The starting design was an antibody Fv that sat against a helix and neighbouring loops of its target, a VRR-NUC domain-containing protein. All structures and outcomes here were computed, not measured by experiment.

Target: MREKVVEQKLVSEVKKRGGICPKWVSPSFGGVPDRLVFLPKGKFGMVEVKAPGGKPRLLQVTRHKMFDGLGFKVHVLDSIEKIGEVLDAIETT

Starting design: VH: EVQLVESGGGLVQPKGSLKLSCAASGFTFSSSFMNWVRQAPGKGLEWVARILPKFLGYATYYADSVKDRFTISRDDSQSMLYLQMNNLKTEDTAMYYCVRFYLRDTSPEFLTYFDYWGQGTLVTVSA VL: DIQMTQSTSSLSASLGDRVTISCRASQDVENYLNWYQQKPDGTVKVLIYYTDNLESGVPSRFSGSGSGTDYSLTISNLEQEDIATYFCQQDYGVSSTFGGGTKLEIK

Folding the sequences together gives this model.
Amino acid sequence: MREKVVEQKLVSEVKKRGGICPKWVSPSFGGVPDRLVFLPKGKFGMVEVKAPGGKPRLLQVTRHKMFDGLGFKVHVLDSIEKIGEVLDAIETT
Amino acid sequence: EVQLVESGGGLVQPKGSLKLSCAASGFTFSSSFMNWVRQAPGKGLEWVARILPKFLGYATYYADSVKDRFTISRDDSQSMLYLQMNNLKTEDTAMYYCVRFYLRDTSPEFLTYFDYWGQGTLVTVSA
Amino acid sequence: DIQMTQSTSSLSASLGDRVTISCRASQDVENYLNWYQQKPDGTVKVLIYYTDNLESGVPSRFSGSGSGTDYSLTISNLEQEDIATYFCQQDYGVSSTFGGGTKLEIK
């Protein structure tokens, strides 16, 4: 399953739930998650889309831990089948 | 002045256990990434384990060669780093170094390298 | 883990020579590649970080280059104190890994 296909499906599923899923590009703060997820009623999450078998990057892991320490979850998504549970988790925050 | 002093090395039989310690001083230990690196006699350097500081959840990472046998831990109140080594093998024979991981996280740079090394403590695993 | 290969395990050169030590990664490490010097007494220090940045106090005759999977350390105008073993090391992954080392001797 290509990472781009999973990412495109994520954007579509977020829109179906009434949300916005912009790509996060941060030139001066590297290693940020690929996507931000905004859902109705002020629900927010960050999503890192990974191809199966990809190795964790030190920079990315460090960023994920920094966000987690502040109370912001970074969800790792490696398949279309997991999109629903990720979005459900964001909605229950 | 940064100082890293290892202790706890010695002779141990295969399948045995040993716990290494590293006393740190001269820097803010509680905010530092800390590591163990080893060098078998006549061989190259091998990274063994890393533990992240408290604000990054004390996350730990291990080389494949030691995963599930070794445990890295720290005591920030005493500025101590530890390595618990279980089920030791002859290939674990090495000088073990306590090593600080320099990290500069200034936009746009994220820079890491091993900047301070202890003198090492020798572990010999022999029947 | 990412494998780091230094294909030359030992190297002899004359004082004043220019030598290049190569390092190859098993995957793109995006310039997260450092070089270390280990003196004969066993002490280790960093020379170059993030491919081509010279650590403070390291002579300018040391330089680094490369990208992707292929990296090099160059020592110009070799001096007697450059007798050492040189290691590359990557920090792209959460597991740091070192190359096997290149021992440099002055003939």

Numbering is sequential along each chain. Binder residues carry HC (heavy chain) or LC (light chain), and unprefixed residues belong to the target.

Along the helix, HC Phe101 and HC Phe110 met Leu58, HC Tyr61 met Val61, and HC Leu56 lay against Lys65 and Met66. Salt bridges joined HC Asp105 to Arg63 and LC Glu30 to Arg57. Each step below began from the best design so far, the working design.

The first step was HC Thr112→Asp + LC Tyr32→Trp, at residues that grazed Leu58 and Leu59, respectively. Owing to these substitutions, the complex was predicted to weaken greatly. No reliable pose emerged. A charge beside a leucine or an oversized ring could have been responsible.

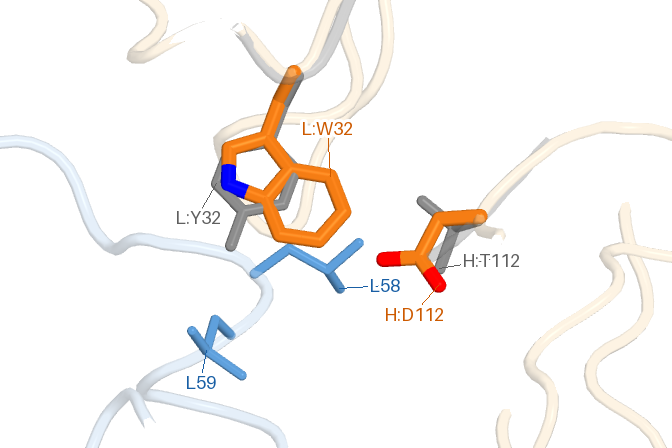
HC Thr112→Asp + LC Tyr32→Trp near Leu58 and Leu59, with old side chains gray, new ones orange and target residues blue. Only one of the repeated predictions is pictured each time, with dashes for its possible hydrogen bonds; a bond that most other predictions lack is treated as absent in the text.

In HC Leu56→Phe + HC Ala59→Lys, the original leucine rested on Lys65 and Met66, while the alanine brushed Lys65. The variant was expected to bind far worse and could not be placed with confidence. Repulsion between the new lysine and Lys65 was one possible cause.

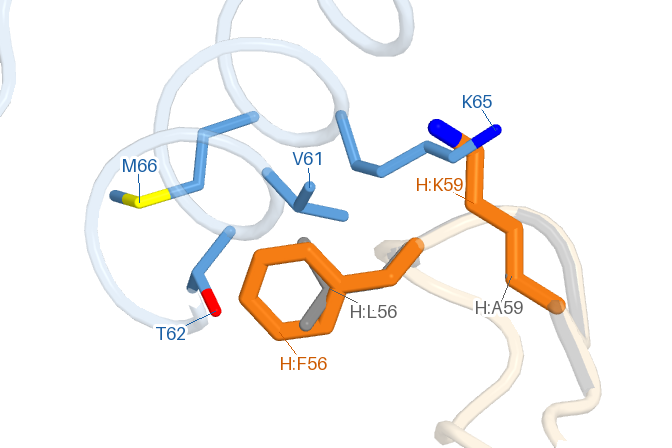
HC Leu56→Phe + HC Ala59→Lys beside Lys65 and Met66.

Next came HC Pro108→Ser + HC Phe110→Asn + LC Tyr92→Glu. The proline skimmed Pro27 and Ser28, the phenylalanine covered Leu58, Leu59 and Thr62, and the tyrosine lay on Arg57 with a backbone hydrogen bond to Leu58. Computationally, this binder compared very unfavorably with the working design. Its pose was uncertain, plausibly because two aromatic contacts had been replaced by polar groups.

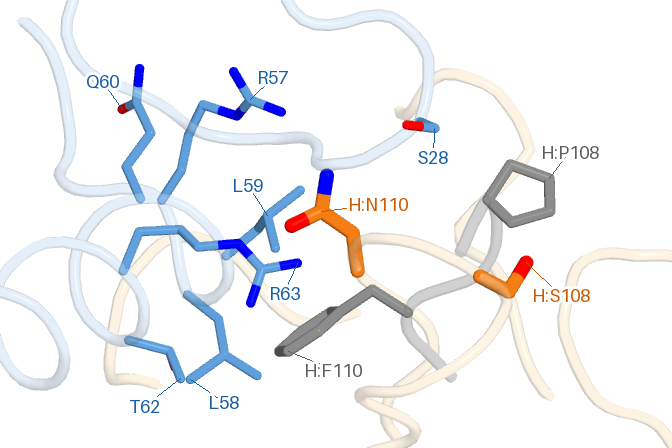
HC Pro108→Ser + HC Phe110→Asn with Ser28, Leu58, Leu59 and Thr62.

HC Ser107→Ile + LC Asp91→Glu replaced a serine hydrogen-bonded to the Ser28 backbone and an aspartate at the edge of Leu58. The variant showed poorer predicted binding. Isoleucine still touched Ser28 but lacked the hydrogen bond, a possible cost, while glutamate remained peripheral.

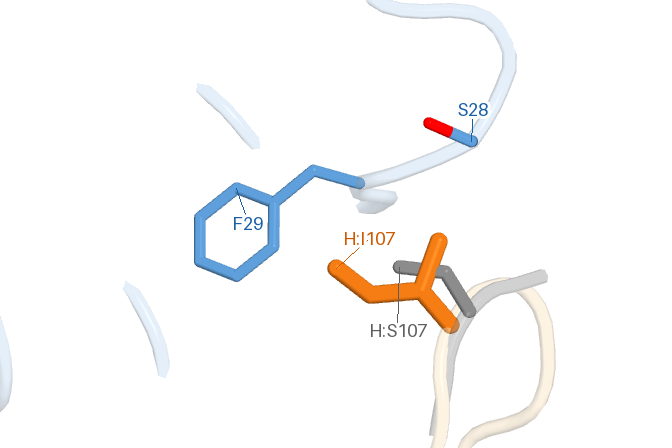
HC Ser107→Ile beside Ser28 and Phe29.

In HC Leu52→Phe + HC Phe55→Ser, the leucine had no consistent target contact, and the old phenylalanine only grazed Lys65 and Gly69. With this pair the modelled complex strengthened, and the variant became the working design. HC Phe52 reached Thr62, HC Ser55 stayed marginal, and HC Ser107 lost its hold on Ser28. The ring's longer reach probably helped, although neither substitution was tested alone.

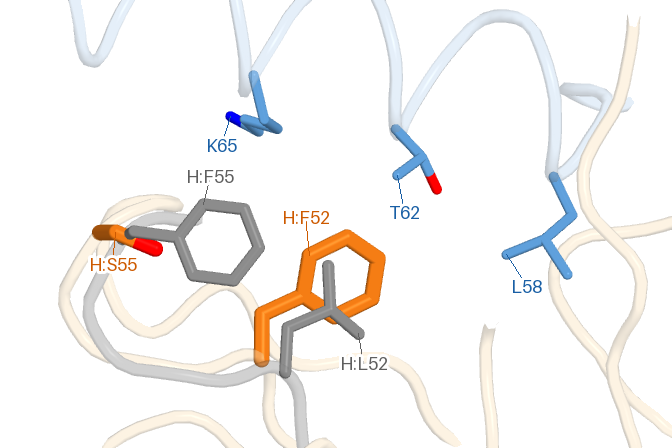
HC Leu52→Phe + HC Phe55→Ser near Thr62 and Lys65.

HC Thr112→Phe + LC Tyr92→Gln altered the threonine bordering Leu58 and the tyrosine that engaged Arg57 and Leu58. The variant was predicted to bind far worse. No dependable pose was found, so crowding near Leu58 and loss of the ring on Arg57 both remained conjectures.

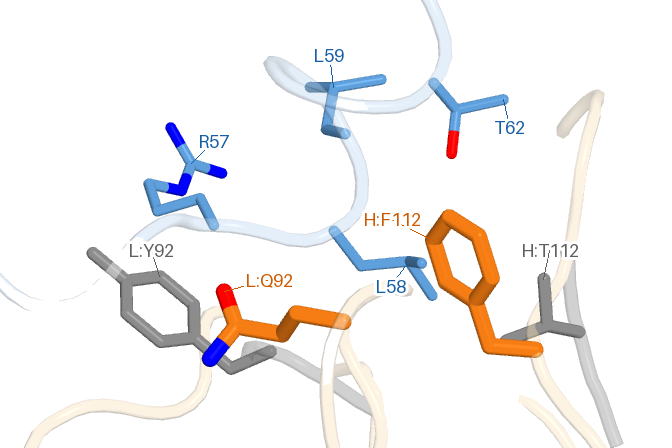
HC Thr112→Phe + LC Tyr92→Gln around Arg57 and Leu58.

HC Leu56→Ala + HC Pro108→Leu changed the leucine on Lys65 and Met66 and a proline that now lay against Ser28, its backbone bonded to Gly30. In the computation, this binder bound much less favorably. Alanine kept Lys65 but missed Met66, and the new leucine found no lasting partner. Either loss could have mattered.

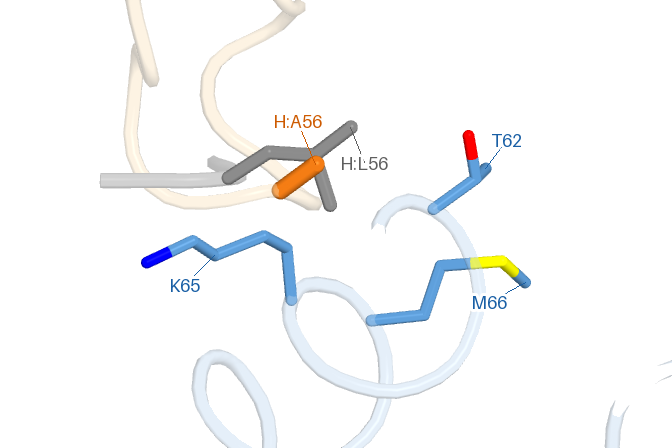
HC Leu56→Ala with Thr62, Lys65 and Met66.

The following step was HC Asp105→Asn + HC Phe110→Met + LC Gly93→Asp. The aspartate paired with Arg63, the phenylalanine now spanned Leu59, Thr62, Arg63 and Met66, and the glycine skimmed Pro56 through Leu58. The variant showed poorer computed binding. The salt bridge vanished and methionine retained only Leu59 and Thr62, losses that apparently outweighed gains such as LC Asp93 reaching Lys55.

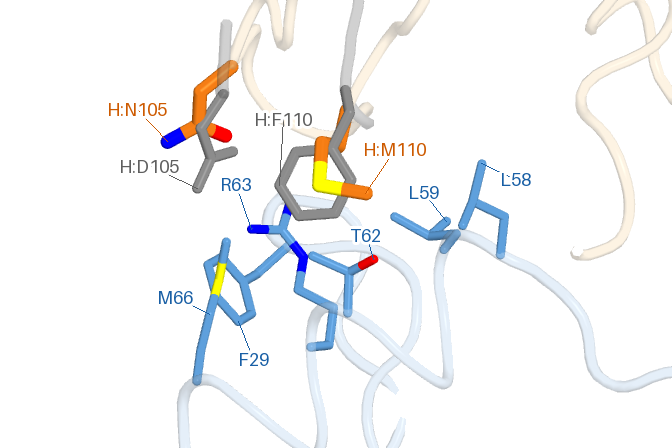
HC Asp105→Asn + HC Phe110→Met near Leu59, Thr62, Arg63 and Met66.

HC Thr112→Val + LC Val94→Phe involved the threonine beside Leu58 and a valine seated on Pro56 and Val61. These substitutions weakened the predicted complex sharply. HC Val112 gained packing with Leu58, but LC Phe94 held only Pro56, suggesting that the ring fitted poorly where a compact side chain had bridged loop and helix.

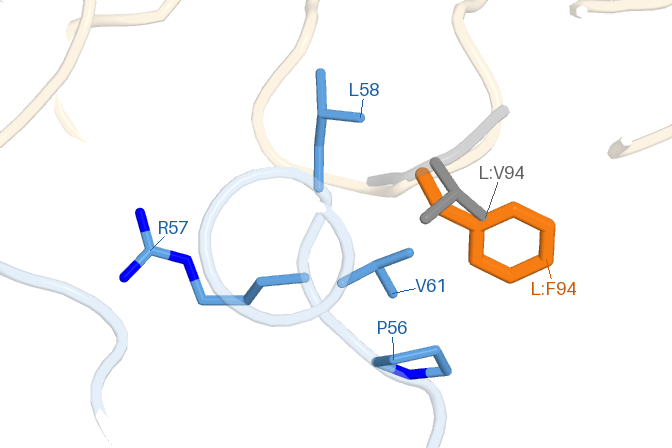
LC Val94→Phe beside Pro56 and Val61.

HC Phe52→Asp + HC Phe101→Thr exchanged the rings touching Thr62 and Leu58, respectively. The variant was expected to bind much worse, and no convincing pose remained. Small polar side chains presumably could not cover this largely nonpolar stretch of helix.

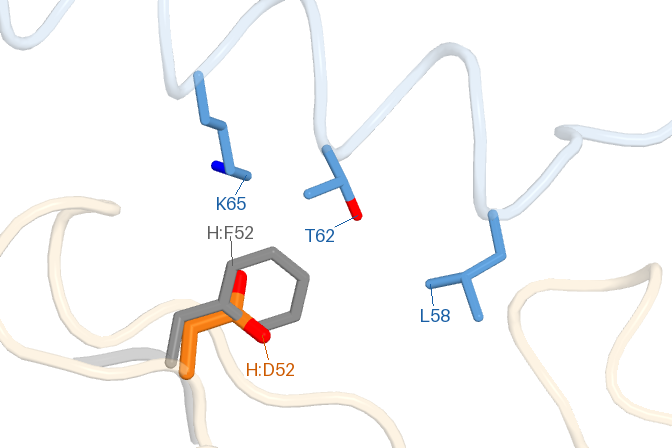
HC Phe52→Asp with Leu58, Thr62 and Lys65.

In HC Arg50→Thr + HC Leu56→Phe, the arginine scarcely reached Leu58, while the leucine met Lys65 and Met66. Computationally, the binder compared very poorly with the working design. Without a trustworthy pose, the contacts offered no explanation.

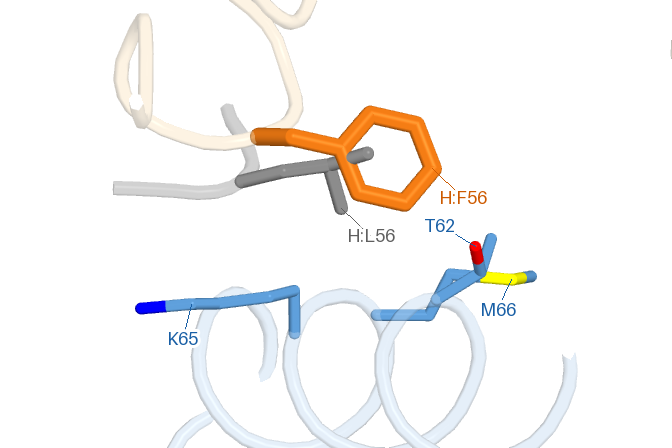
HC Leu56→Phe near Thr62, Lys65 and Met66.

Then came HC Gly57→Val + HC Ser107→Gly + LC Gly93→His. HC Gly57 had no stable contact, the serine brushed Ser28, Phe29 and Arg63, and LC Gly93 skimmed Pro56 through Leu58. The variant showed better predicted binding and was carried forward. Valine reached Lys65 and Asp68, histidine met Lys55, and the backbone of HC Gly107 hydrogen-bonded to Gly30 and Arg63. Glycine can adopt backbone angles unfavorable to other residues, which may have let the loop settle closer, but all three changes could have contributed.

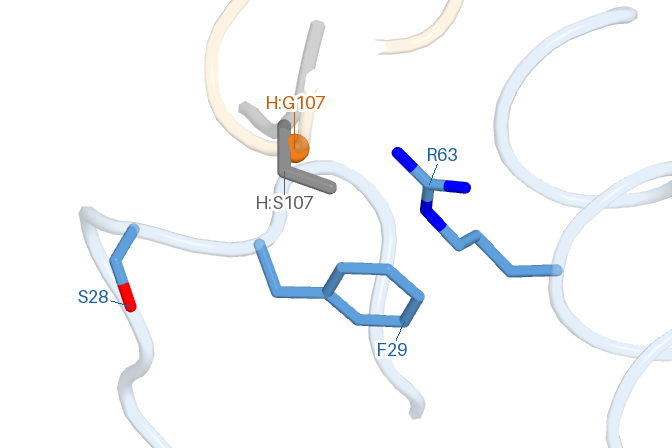
HC Ser107→Gly beside Ser28, Phe29 and Arg63.

HC Phe52→Ile + LC Tyr92→Leu replaced one ring now lying on Val61 and Lys65 and another on Arg57. As a result, the modelled complex weakened. Isoleucine kept only Lys65, and leucine preserved the backbone bond to Leu58 but lost Arg57. Hydrophobicity alone seemed insufficient, perhaps because flat rings offer broader surfaces and interact well with positive charges.

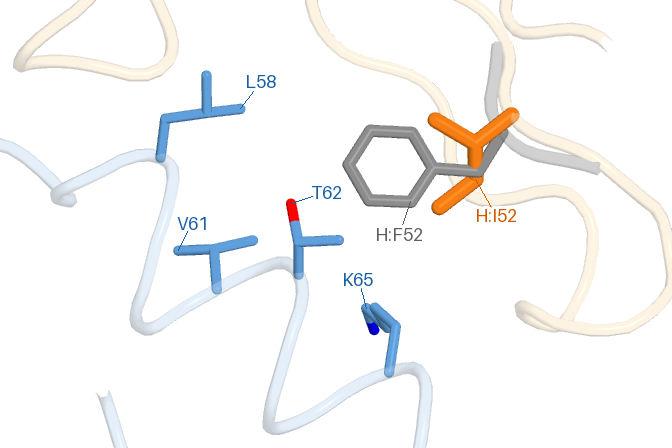
HC Phe52→Ile near Val61, Thr62 and Lys65.

In HC Ser55→Thr + HC Leu56→Val, the serine lightly touched Lys65 and Gly69, and the leucine rested on Lys65 and Met66. The variant was predicted to bind worse. Valine kept both partners and threonine stayed marginal, but HC Phe52 lost Val61 and Lys65. Branching close to the backbone may have shifted the loop.

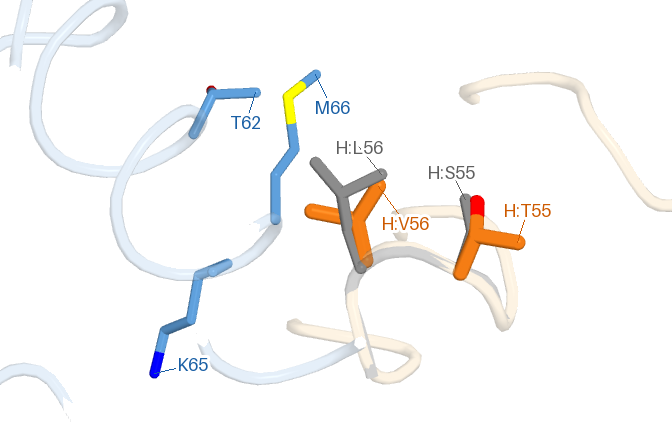
HC Ser55→Thr + HC Leu56→Val beside Lys65 and Met66.

HC Ser55→Phe + HC Val57→Gly + HC Gly107→Ser restored three starting residues. The outgoing serine was peripheral, the valine touched Lys65 and Asp68, and the glycine bonded to Gly30 and Arg63. Computationally, this binder bound less favorably than the working design. The valine's packing and the glycine's hydrogen bonds disappeared, supporting their value without separating their effects.

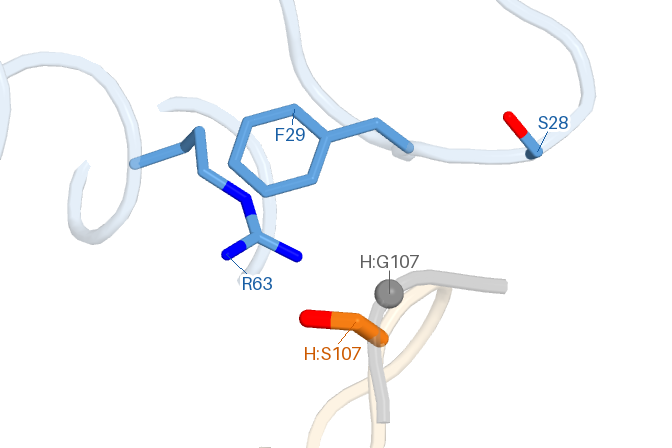
HC Gly107→Ser with Ser28, Phe29 and Arg63.

LC Asp91→Met + LC His93→Phe changed an aspartate by now pressed against Leu58 and the histidine on Lys55. The variant showed better computed binding and became the working design. Methionine kept Leu58, phenylalanine spanned Lys55 and Arg57, LC Tyr92 gained a hydrogen bond to Arg57, and LC Val94 recovered Val61. A nonpolar neighbour likely suited Leu58 better than a carboxylate, though the broader ring could also have helped.

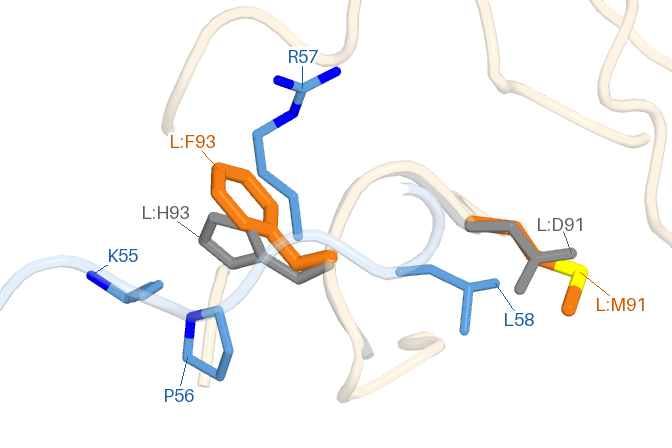
LC Asp91→Met + LC His93→Phe along Lys55, Arg57 and Leu58.

In HC Val57→Ala + HC Phe110→Tyr, the valine touched Asp68, and the phenylalanine covered Leu58, Leu59 and Thr62. Owing to this pair, the predicted complex weakened greatly. Neither new residue held a consistent contact, and the hydrogen bonds of HC Gly107 were lost. The added hydroxyl may have been hard to bury, displacing that loop.

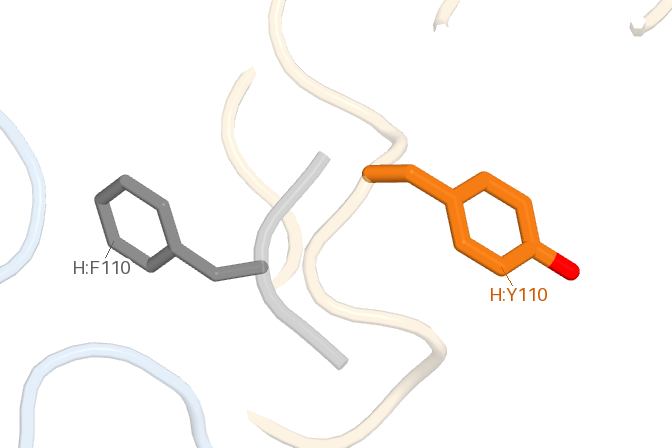
A close view of HC Phe110→Tyr.

HC Arg50→His + HC Leu56→Tyr replaced the arginine grazing Leu58 and the leucine now on Thr62, Lys65 and Met66. The variant was expected to bind about equally well and was not carried forward. Histidine made no lasting contact, while tyrosine kept the leucine's partners. A ring could evidently fit here, so bulk alone was a doubtful explanation for the earlier results with HC Leu56→Phe.

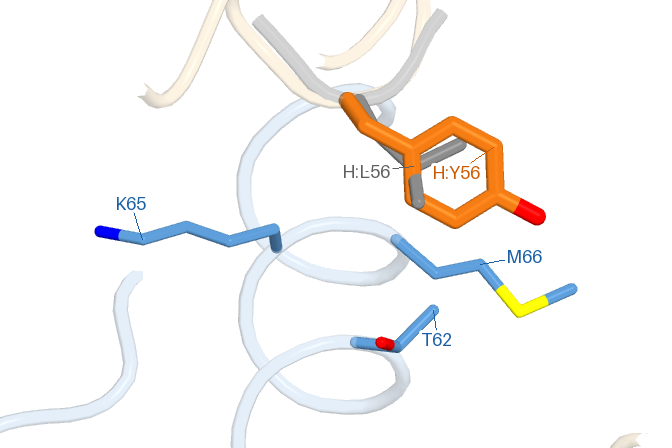
HC Leu56→Tyr beside Thr62, Lys65 and Met66.

The best design overall carried HC Leu52→Phe + HC Phe55→Ser + HC Gly57→Val + HC Ser107→Gly + LC Asp91→Met + LC Gly93→Phe. It was predicted to bind far better than the start, with moderate confidence in the modelled interface.

Final design: VH: EVQLVESGGGLVQPKGSLKLSCAASGFTFSSSFMNWVRQAPGKGLEWVARIFPKSLVYATYYADSVKDRFTISRDDSQSMLYLQMNNLKTEDTAMYYCVRFYLRDTGPEFLTYFDYWGQGTLVTVSA VL: DIQMTQSTSSLSASLGDRVTISCRASQDVENYLNWYQQKPDGTVKVLIYYTDNLESGVPSRFSGSGSGTDYSLTISNLEQEDIATYFCQQMYFVSSTFGGGTKLEIK

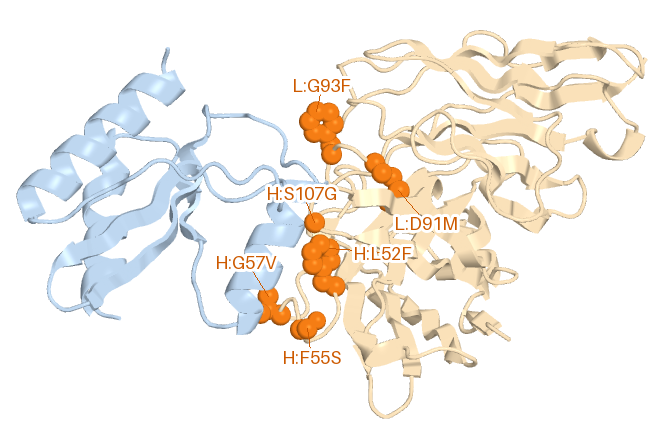
The final complex, with the target pale blue, the binder pale orange and side chains that differ from the start as orange spheres.

The predictions favored nonpolar cover for the target helix: HC Phe101, HC Phe110 and LC Met91 around Leu58, HC Phe52 over Val61, Thr62 and Lys65, a side chain with the reach of HC Leu56 at Met66, and HC Val57 against Asp68. Along Lys55 through Arg57, they favored the rings of LC Tyr92 and LC Phe93 beside a compact LC Val94. The preferred polar anchors were the HC Asp105 salt bridge to Arg63 and the backbone bonds of HC Gly107 to Gly30 and Arg63.

Since substitutions always came in groups, the cautions for individual positions remained inferences. The predictions argued against trading interface rings for smaller or polar residues, placing acids against Leu58, shortening HC Leu56, neutralizing HC Asp105, enlarging LC Val94 or adding a hydroxyl to HC Phe110.